Engineer: A lysine on our target, UniProt Q2FT37, sits among aromatic rings of the starting antibody and pairs with one of its glutamates.

The target sequence: MGHHLKRVVSPKSWGIPRKTDKFVTKTSPGPHNKNALPIVVWARDQMGIVRNMKEAKHVLREREIIVNGRPVRHPDMGIGIFDIVSIPKSGKHYRILRDKKGRHVTIPIDEDAASSRLVKITNKTIVKGGRIQLNLRDGSNVLTDKQYKSGDSIVLSLKEGQKNEIIDHFPFQPGNMAMIIGGKHSGVVGRIIEHIPVPGSLPNRVILKDESSGESFETIDEYVVMVGRESPAIDRWGIEE

The starting Fv: VH: QVQLVQSGAEVKKPGASVKVSCKASGYTFTGYYMHWVRQAPGQGLEWVGWINPNSGGTFYAQKFRGRVTMTRDTSISTAYMELSRLRSDDTAVYYCAREGYDFWSGYSDYWGRGTLVTVSS VL: QAVLTQPPSVSGAPGQRVTISCTGSSSNIGAGYDVHWYQQLPGTAPKLLIYGNSNRPSGVPDRFSGSKSGTSASLAITGLQAEDEADYYCQSYDSSLRGYVFGGGTQLTVL

This is the structural model for those sequences.
Amino acid sequence: MGHHLKRVVSPKSWGIPRKTDKFVTKTSPGPHNKNALPIVVWARDQMGIVRNMKEAKHVLREREIIVNGRPVRHPDMGIGIFDIVSIPKSGKHYRILRDKKGRHVTIPIDEDAASSRLVKITNKTIVKGGRIQLNLRDGSNVLTDKQYKSGDSIVLSLKEGQKNEIIDHFPFQPGNMAMIIGGKHSGVVGRIIEHIPVPGSLPNRVILKDESSGESFETIDEYVVMVGRESPAIDRWGIEE
Amino acid sequence: QVQLVQSGAEVKKPGASVKVSCKASGYTFTGYYMHWVRQAPGQGLEWVGWINPNSGGTFYAQKFRGRVTMTRDTSISTAYMELSRLRSDDTAVYYCAREGYDFWSGYSDYWGRGTLVTVSS
Amino acid sequence: QAVLTQPPSVSGAPGQRVTISCTGSSSNIGAGYDVHWYQQLPGTAPKLLIYGNSNRPSGVPDRFSGSKSGTSASLAITGLQAEDEADYYCQSYDSSLRGYVFGGGTQLTVL
């Protein structure tokens, strides 16, 4: 067992007690980087729906848990913010969000809400044939013939026959709603006031107005995920102010 | 032995709220979802929603969304269902029912005896 | 109207075999969701009889059996006894209603 993370150094975003076990499951490489929550930690520790690793492996072998439209095979597969976790046999669906303390929380959602996922565009690449590859924050990518910008969010269908079709778009621009996914203001929902480009290798800055307090604050563009245009889209994602 | 002990019958006027309790014993409360199901007099069963006592997550039937709140207190192994803005057609026996260990199938293996809620003017 | 359709009543003599149908649609049973069956004796809470289409929990006699085919399910009771007189409900999940649904119930009378 050479690939386990000591529990005391596990990310706080996992929302597990750090000092109760010596070691926890280490997240395998994949979407969501080091802040990803292993599916076994989610199922056993957060949800209480499996009792131990043996049961988790059995459940995964049976393809009982679907993440973003694909069965999870490995207990160390990572999940993160805005992921859709489904248990189709019992009709249970969830979205992974973050609370105001930056911890992963699991929100029950219905089938309609579970039929699509929100994802941020981090950059884009021109590939053979002149098509545009959108590279997404979760490490996945999508081909498109349309123009989108880095920092925008898109909504991807998870429906059979329509997987990865872009069905909605939230531009990164003043006036639109965003959620902060890192730093001091993690979990805060705010309206974009200003995007301040910064020359060189330093992160660009973003000024937002916190919708709940009315106060302005600053963060970096890496931490900003667009969740709507005007306020109506906030309800679509189950985000609490 | 698994037991689900529900609070006693209630009589309410239209527009009021009612909160029904369901105390669990004989098993690990946080390891099983809890469903609420109602039955109007002489009628069939109607699903209201569920709560995961471990996470606190809830999911309600669309008909009750906005009027029902399900909560729990893990320190006393008790689930609650609160229904607000009561109408006469909310008169029913309200059952709590534990979801079976095979979480993946969505069946209810143990039921409380029910709580009669009567809504009359 | 119940999403899962059951006959309102069935009857049988002691020792006979009866079946109770549960007819669904492409949004529930036809989508592959499991069917569960409950027995409700007069004045009592429902009791689990069959889960996962055909599984009997401990304590349920083997004269009760369940099956599922296409968009429908069936509960069979053999060797009918007087104490089987009860209401019987099927249950499944419905993706259109986004929730669990019960059949309208079947009153079994033992003649």

Analyst: That is K92, which meets H:Y33, H:W50, H:F103, L:Y100 and H:E99. H: and L: mark the heavy and light chains, target residues have no prefix, and numbering is sequential along each chain. All structures and outcomes here are computed predictions about the interface, not measurements.

Engineer: What do H:G31D, H:N54K and H:Y101F do together?

Analyst: H:G31 grazes G48 and R51, H:N54 hydrogen-bonds to Q46's backbone, and H:Y101 lies against R51 while bonding to E55. The predicted loss is large. The antibody cannot be placed reliably, so no contacts explain it, and the parent sequence stays.

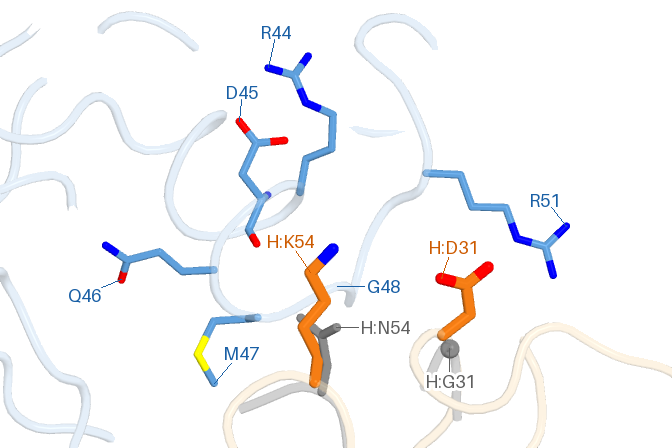
H:N54K and H:G31D near Q46, G48 and R51, with old side chains gray, new ones orange and target residues blue. The close-ups each come from a single predicted structure, whose polar contacts are dashed; a bond that most other predictions lack is treated as absent in the text.

Engineer: And H:W104Y, in CDR-H3?

Analyst: The tryptophan touches I49, V59, E64, I65 and I87, and shares a backbone hydrogen bond with S90. The modelled interface improves greatly, making this the parent sequence. Tyrosine keeps only E64 and the S90 bond, but H:F103's backbone gains bonds to S90 and K92. The smaller ring may let the loop settle in this background.

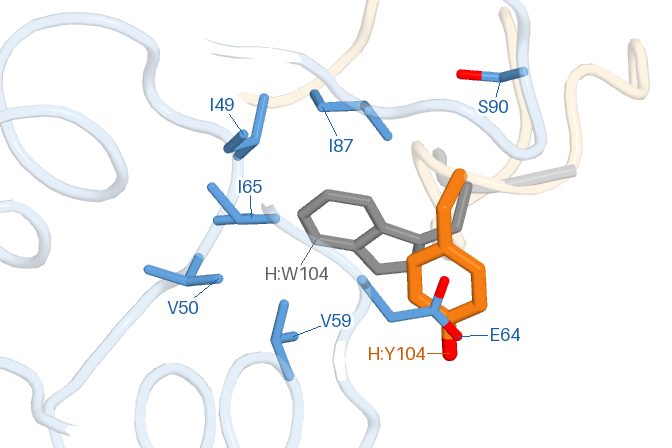
H:W104Y among I49, V59, E64, I87 and S90.

Engineer: What about H:N54Y, H:Y101H, H:Y104A and L:Y33W?

Analyst: H:N54 bonds to the D45 and Q46 backbones, H:Y101 meets R51 and E55, H:Y104 meets E64 and S90, and L:Y33 touches K89. This design is less likely to bind, by the model, and is dropped. H:Y54 covers D45 through G48, H:H101 disengages, H:A104 touches I87, and L:W33 shifts to P88, S90 and G91. H:F103 loses its new backbone bonds, which may contribute, though no edit is isolated.

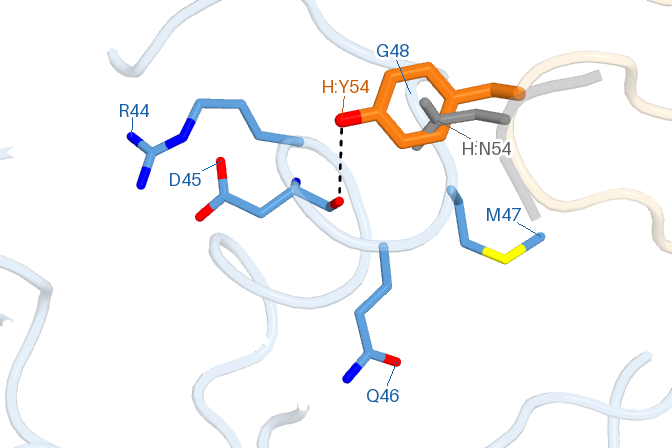
H:N54Y beside the target stretch from R44 to G48.

Engineer: Suppose we combine H:G31D, H:N54K, H:Y101D, H:Y104W and L:R98S.

Analyst: H:G31 skims G48, the other heavy positions start as just described, and L:R98 forms salt bridges with D110 and D112. The result is expected to be a stronger binder and becomes the parent sequence. H:D31 pairs with R51, which H:D101 only brushes. H:K54 rests on M47 and G48, H:W104 hydrogen-bonds to E64, and L:S98 bonds to E111's backbone. Negative charge near R51 plausibly helps, but the credit is shared. Evidently H:G31D and H:N54K are tolerable in this company.

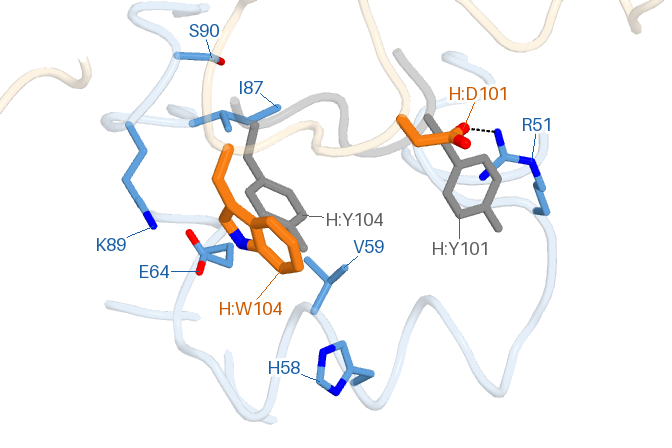
H:Y104W and H:Y101D with R51, E64 and S90.

Engineer: How about lengthening two acids, H:D31E and H:D101E?

Analyst: Both aspartates reach R51, though only H:D31 forms a salt bridge. Predicted binding is about the same, so the parent sequence stands. H:E31 keeps the bridge and H:E101 has no lasting contact, suggesting either acid serves at H:31.

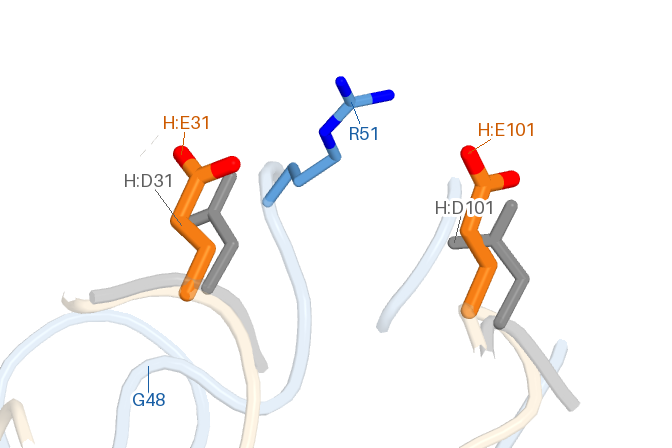
H:D31E and H:D101E near G48 and R51.

Engineer: And H:D101E with H:S108L?

Analyst: H:D101 brushes R51, while H:S108 has no stable target partner. The modelled interface holds level, and neither edit is kept. H:L108 stays unengaged, and H:E101 gains an R51 salt bridge as H:D31 loses one, probably an even trade.

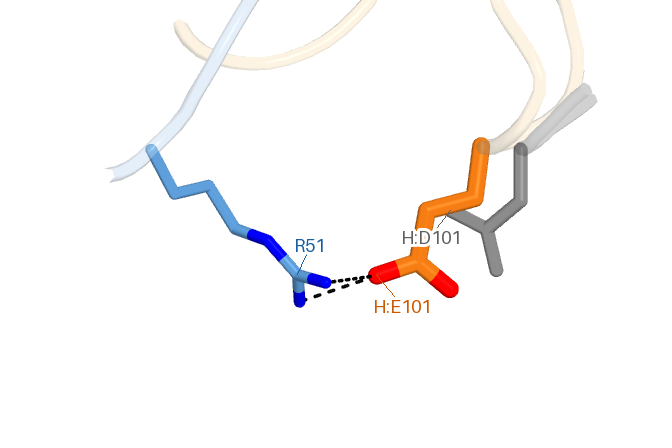
H:D101E beside R51.

Engineer: What does H:D101P do alone?

Analyst: It replaces that same marginal R51 contact, with no appreciable predicted gain or loss, and is not retained. Proline makes no steady contact, so this acid looks dispensable.

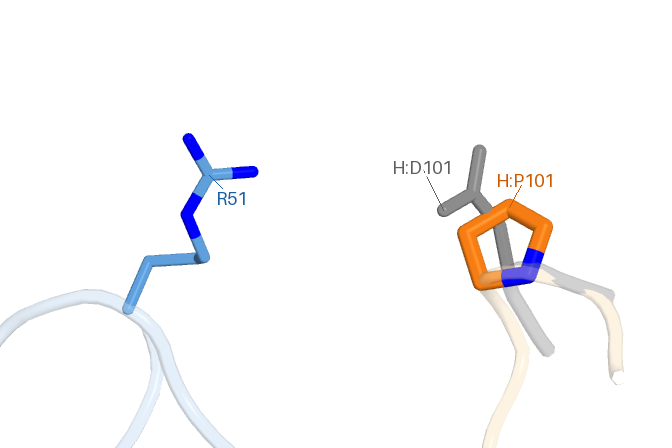
H:D101P beside R51.

Engineer: What about H:D101E with L:S95K?

Analyst: H:D101 skims R51, and L:S95 touches E111. The design is about as likely to bind, by the model, leaving the parent sequence in place. H:E101 is unengaged, and L:K95 touches E111 without a salt bridge, perhaps why its charge adds nothing evident.

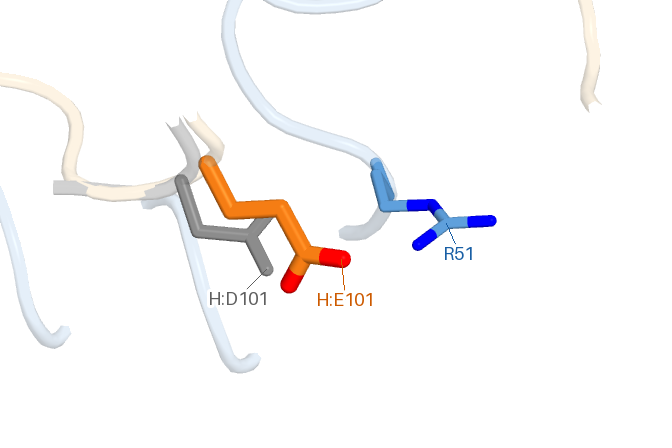
H:D101E with the target's R51.

Engineer: And H:D101E with H:W104Y?

Analyst: H:D101 grazes R51, while H:W104 bonds to E64 and S90. Predicted binding hardly moves, and neither edit carries forward. H:Y104 lies against E64 and K89 and keeps the S90 bond, and H:E101 finds no partner. Tyrosine's earlier advantage seems to depend on the surrounding sequence.

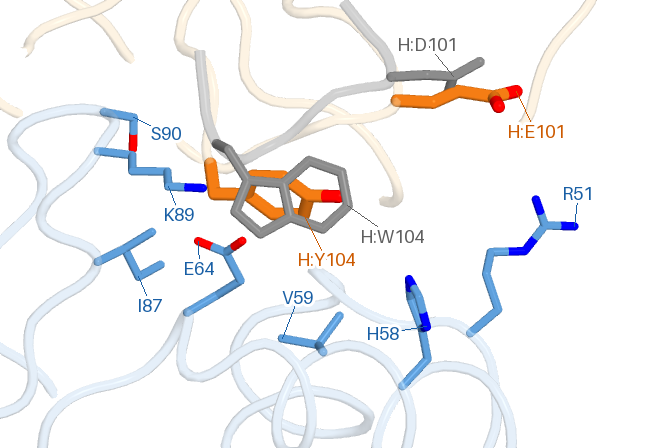
H:W104Y and H:D101E with R51, E64, K89 and S90.

Engineer: How does H:D101E fare with H:S105R?

Analyst: The old residues only graze R51 and S90, respectively. There is a slight predicted gain, and this becomes the parent sequence. H:E101 has no lasting contact, H:R105 still just grazes S90, and L:Y33 picks up K89. The edited residues' contacts do not explain the gain.

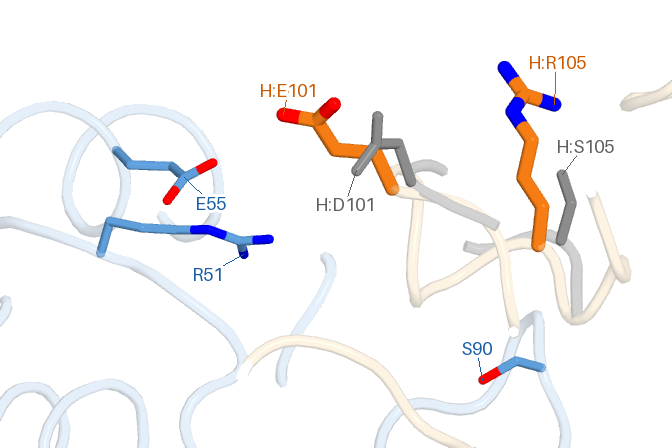
H:D101E and H:S105R near R51, E55 and S90.

Engineer: What about H:F103W, H:W104Y and H:R105S?

Analyst: H:F103 nestles against I49, V59 and I87, its backbone bonding to S90 and K92. H:W104 meets E64, K89 and S90, and H:R105 skims S90. The modelled interface deteriorates slightly, so the parent sequence stays. H:W103 keeps the hydrophobic contacts but bonds to I49's backbone instead, H:Y104 lacks the E64 hydrogen bond, and H:S105 remains peripheral. The bulkier ring at H:103 may shift the loop, though the other edits could contribute.

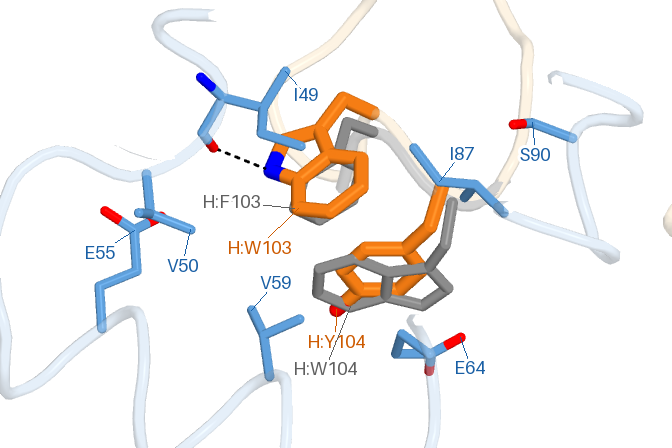
H:F103W and H:W104Y among I49, V59, E64 and I87.

Engineer: And H:D31L?

Analyst: The aspartate forms the R51 salt bridge. The design is expected to be a comparable binder and is not kept. Leucine rests on G48 instead, so the bridge appears replaceable.

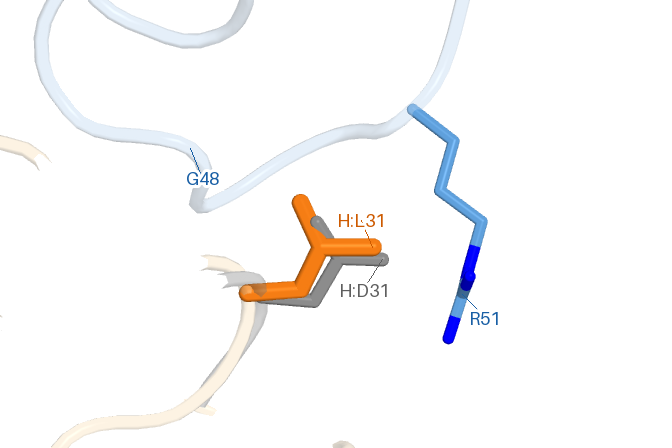
H:D31L near G48 and R51.

Engineer: What happens with H:R105S and H:Y107P?

Analyst: H:R105 brushes S90, and H:Y107 has no consistent target contact. This design is far less likely to bind, by the model, and is dropped. No dependable binding geometry emerges. Proline may distort CDR-H3, or the tyrosine may support the loop from within.

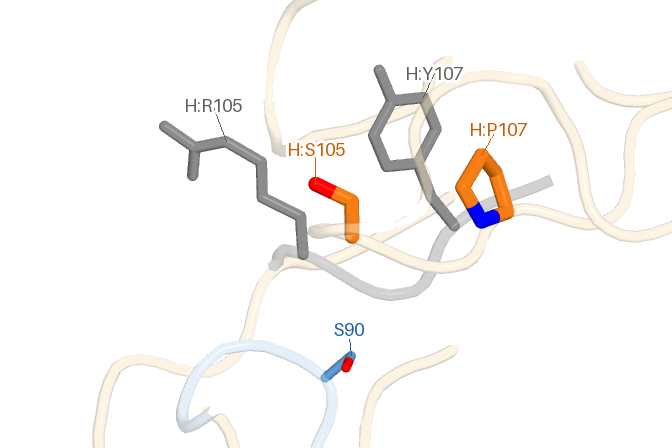
H:R105S and H:Y107P with S90.

Engineer: And H:D31N with H:R105S?

Analyst: H:D31 pairs with R51, and H:R105 skims S90. The modelled interface is about as good, and the parent sequence stands. H:N31 lightly touches G48 and R51, as H:S105 does K89 and S90. Serine being tolerated here points to H:Y107P as the likely cause of the previous loss.

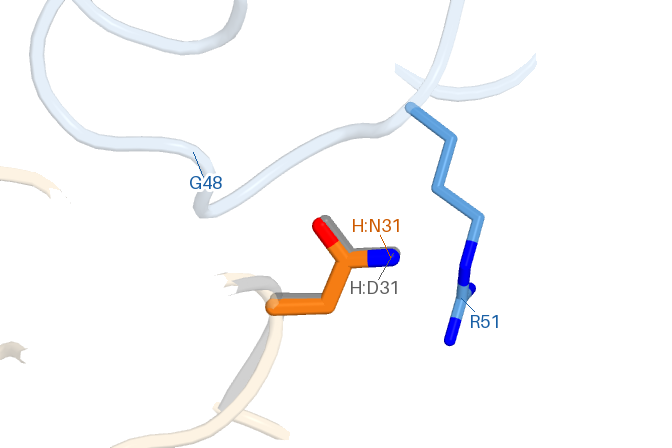
H:D31N near G48 and R51.

Engineer: Which design comes out best overall?

Analyst: The one carrying H:G31D, H:N54K, H:Y101E, H:S105R and L:R98S relative to the start. It is expected to be a far stronger binder, with a confidently modelled interface.

Its sequence: VH: QVQLVQSGAEVKKPGASVKVSCKASGYTFTDYYMHWVRQAPGQGLEWVGWINPKSGGTFYAQKFRGRVTMTRDTSISTAYMELSRLRSDDTAVYYCAREGEDFWRGYSDYWGRGTLVTVSS VL: QAVLTQPPSVSGAPGQRVTISCTGSSSNIGAGYDVHWYQQLPGTAPKLLIYGNSNRPSGVPDRFSGSKSGTSASLAITGLQAEDEADYYCQSYDSSLSGYVFGGGTQLTVL

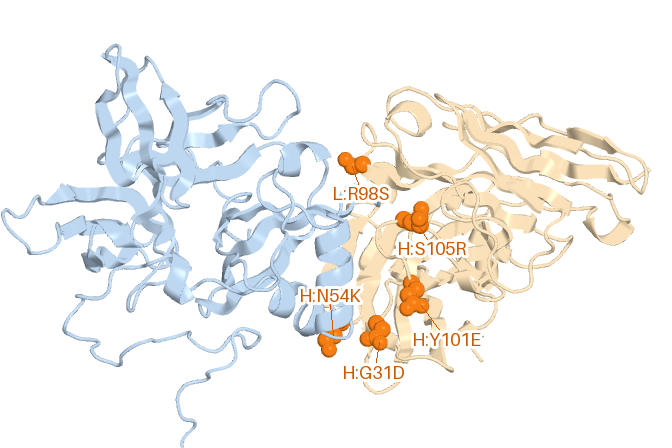
The final complex, with the target pale blue, the binder pale orange and side chains that differ from the start as orange spheres.

Engineer: So what does this target want from a binder?

Analyst: The predictions favor H:Y33, H:W50, L:Y100 and acidic H:E99 around K92, with H:F59 against P108 through D110, though none of these is varied. They favor phenylalanine at H:103 on the hydrophobic patch of I49, V59 and I87, and tryptophan or tyrosine at H:104 beside E64, both with backbone bonds to S90. An acid at H:31 suits R51 but is optional, H:101 accepts acids or proline, and arginine at H:105 offers little at most. They argue against proline at H:107 and, more tentatively because those edits come in groups, against enlarging H:103 or stripping the ring from H:104.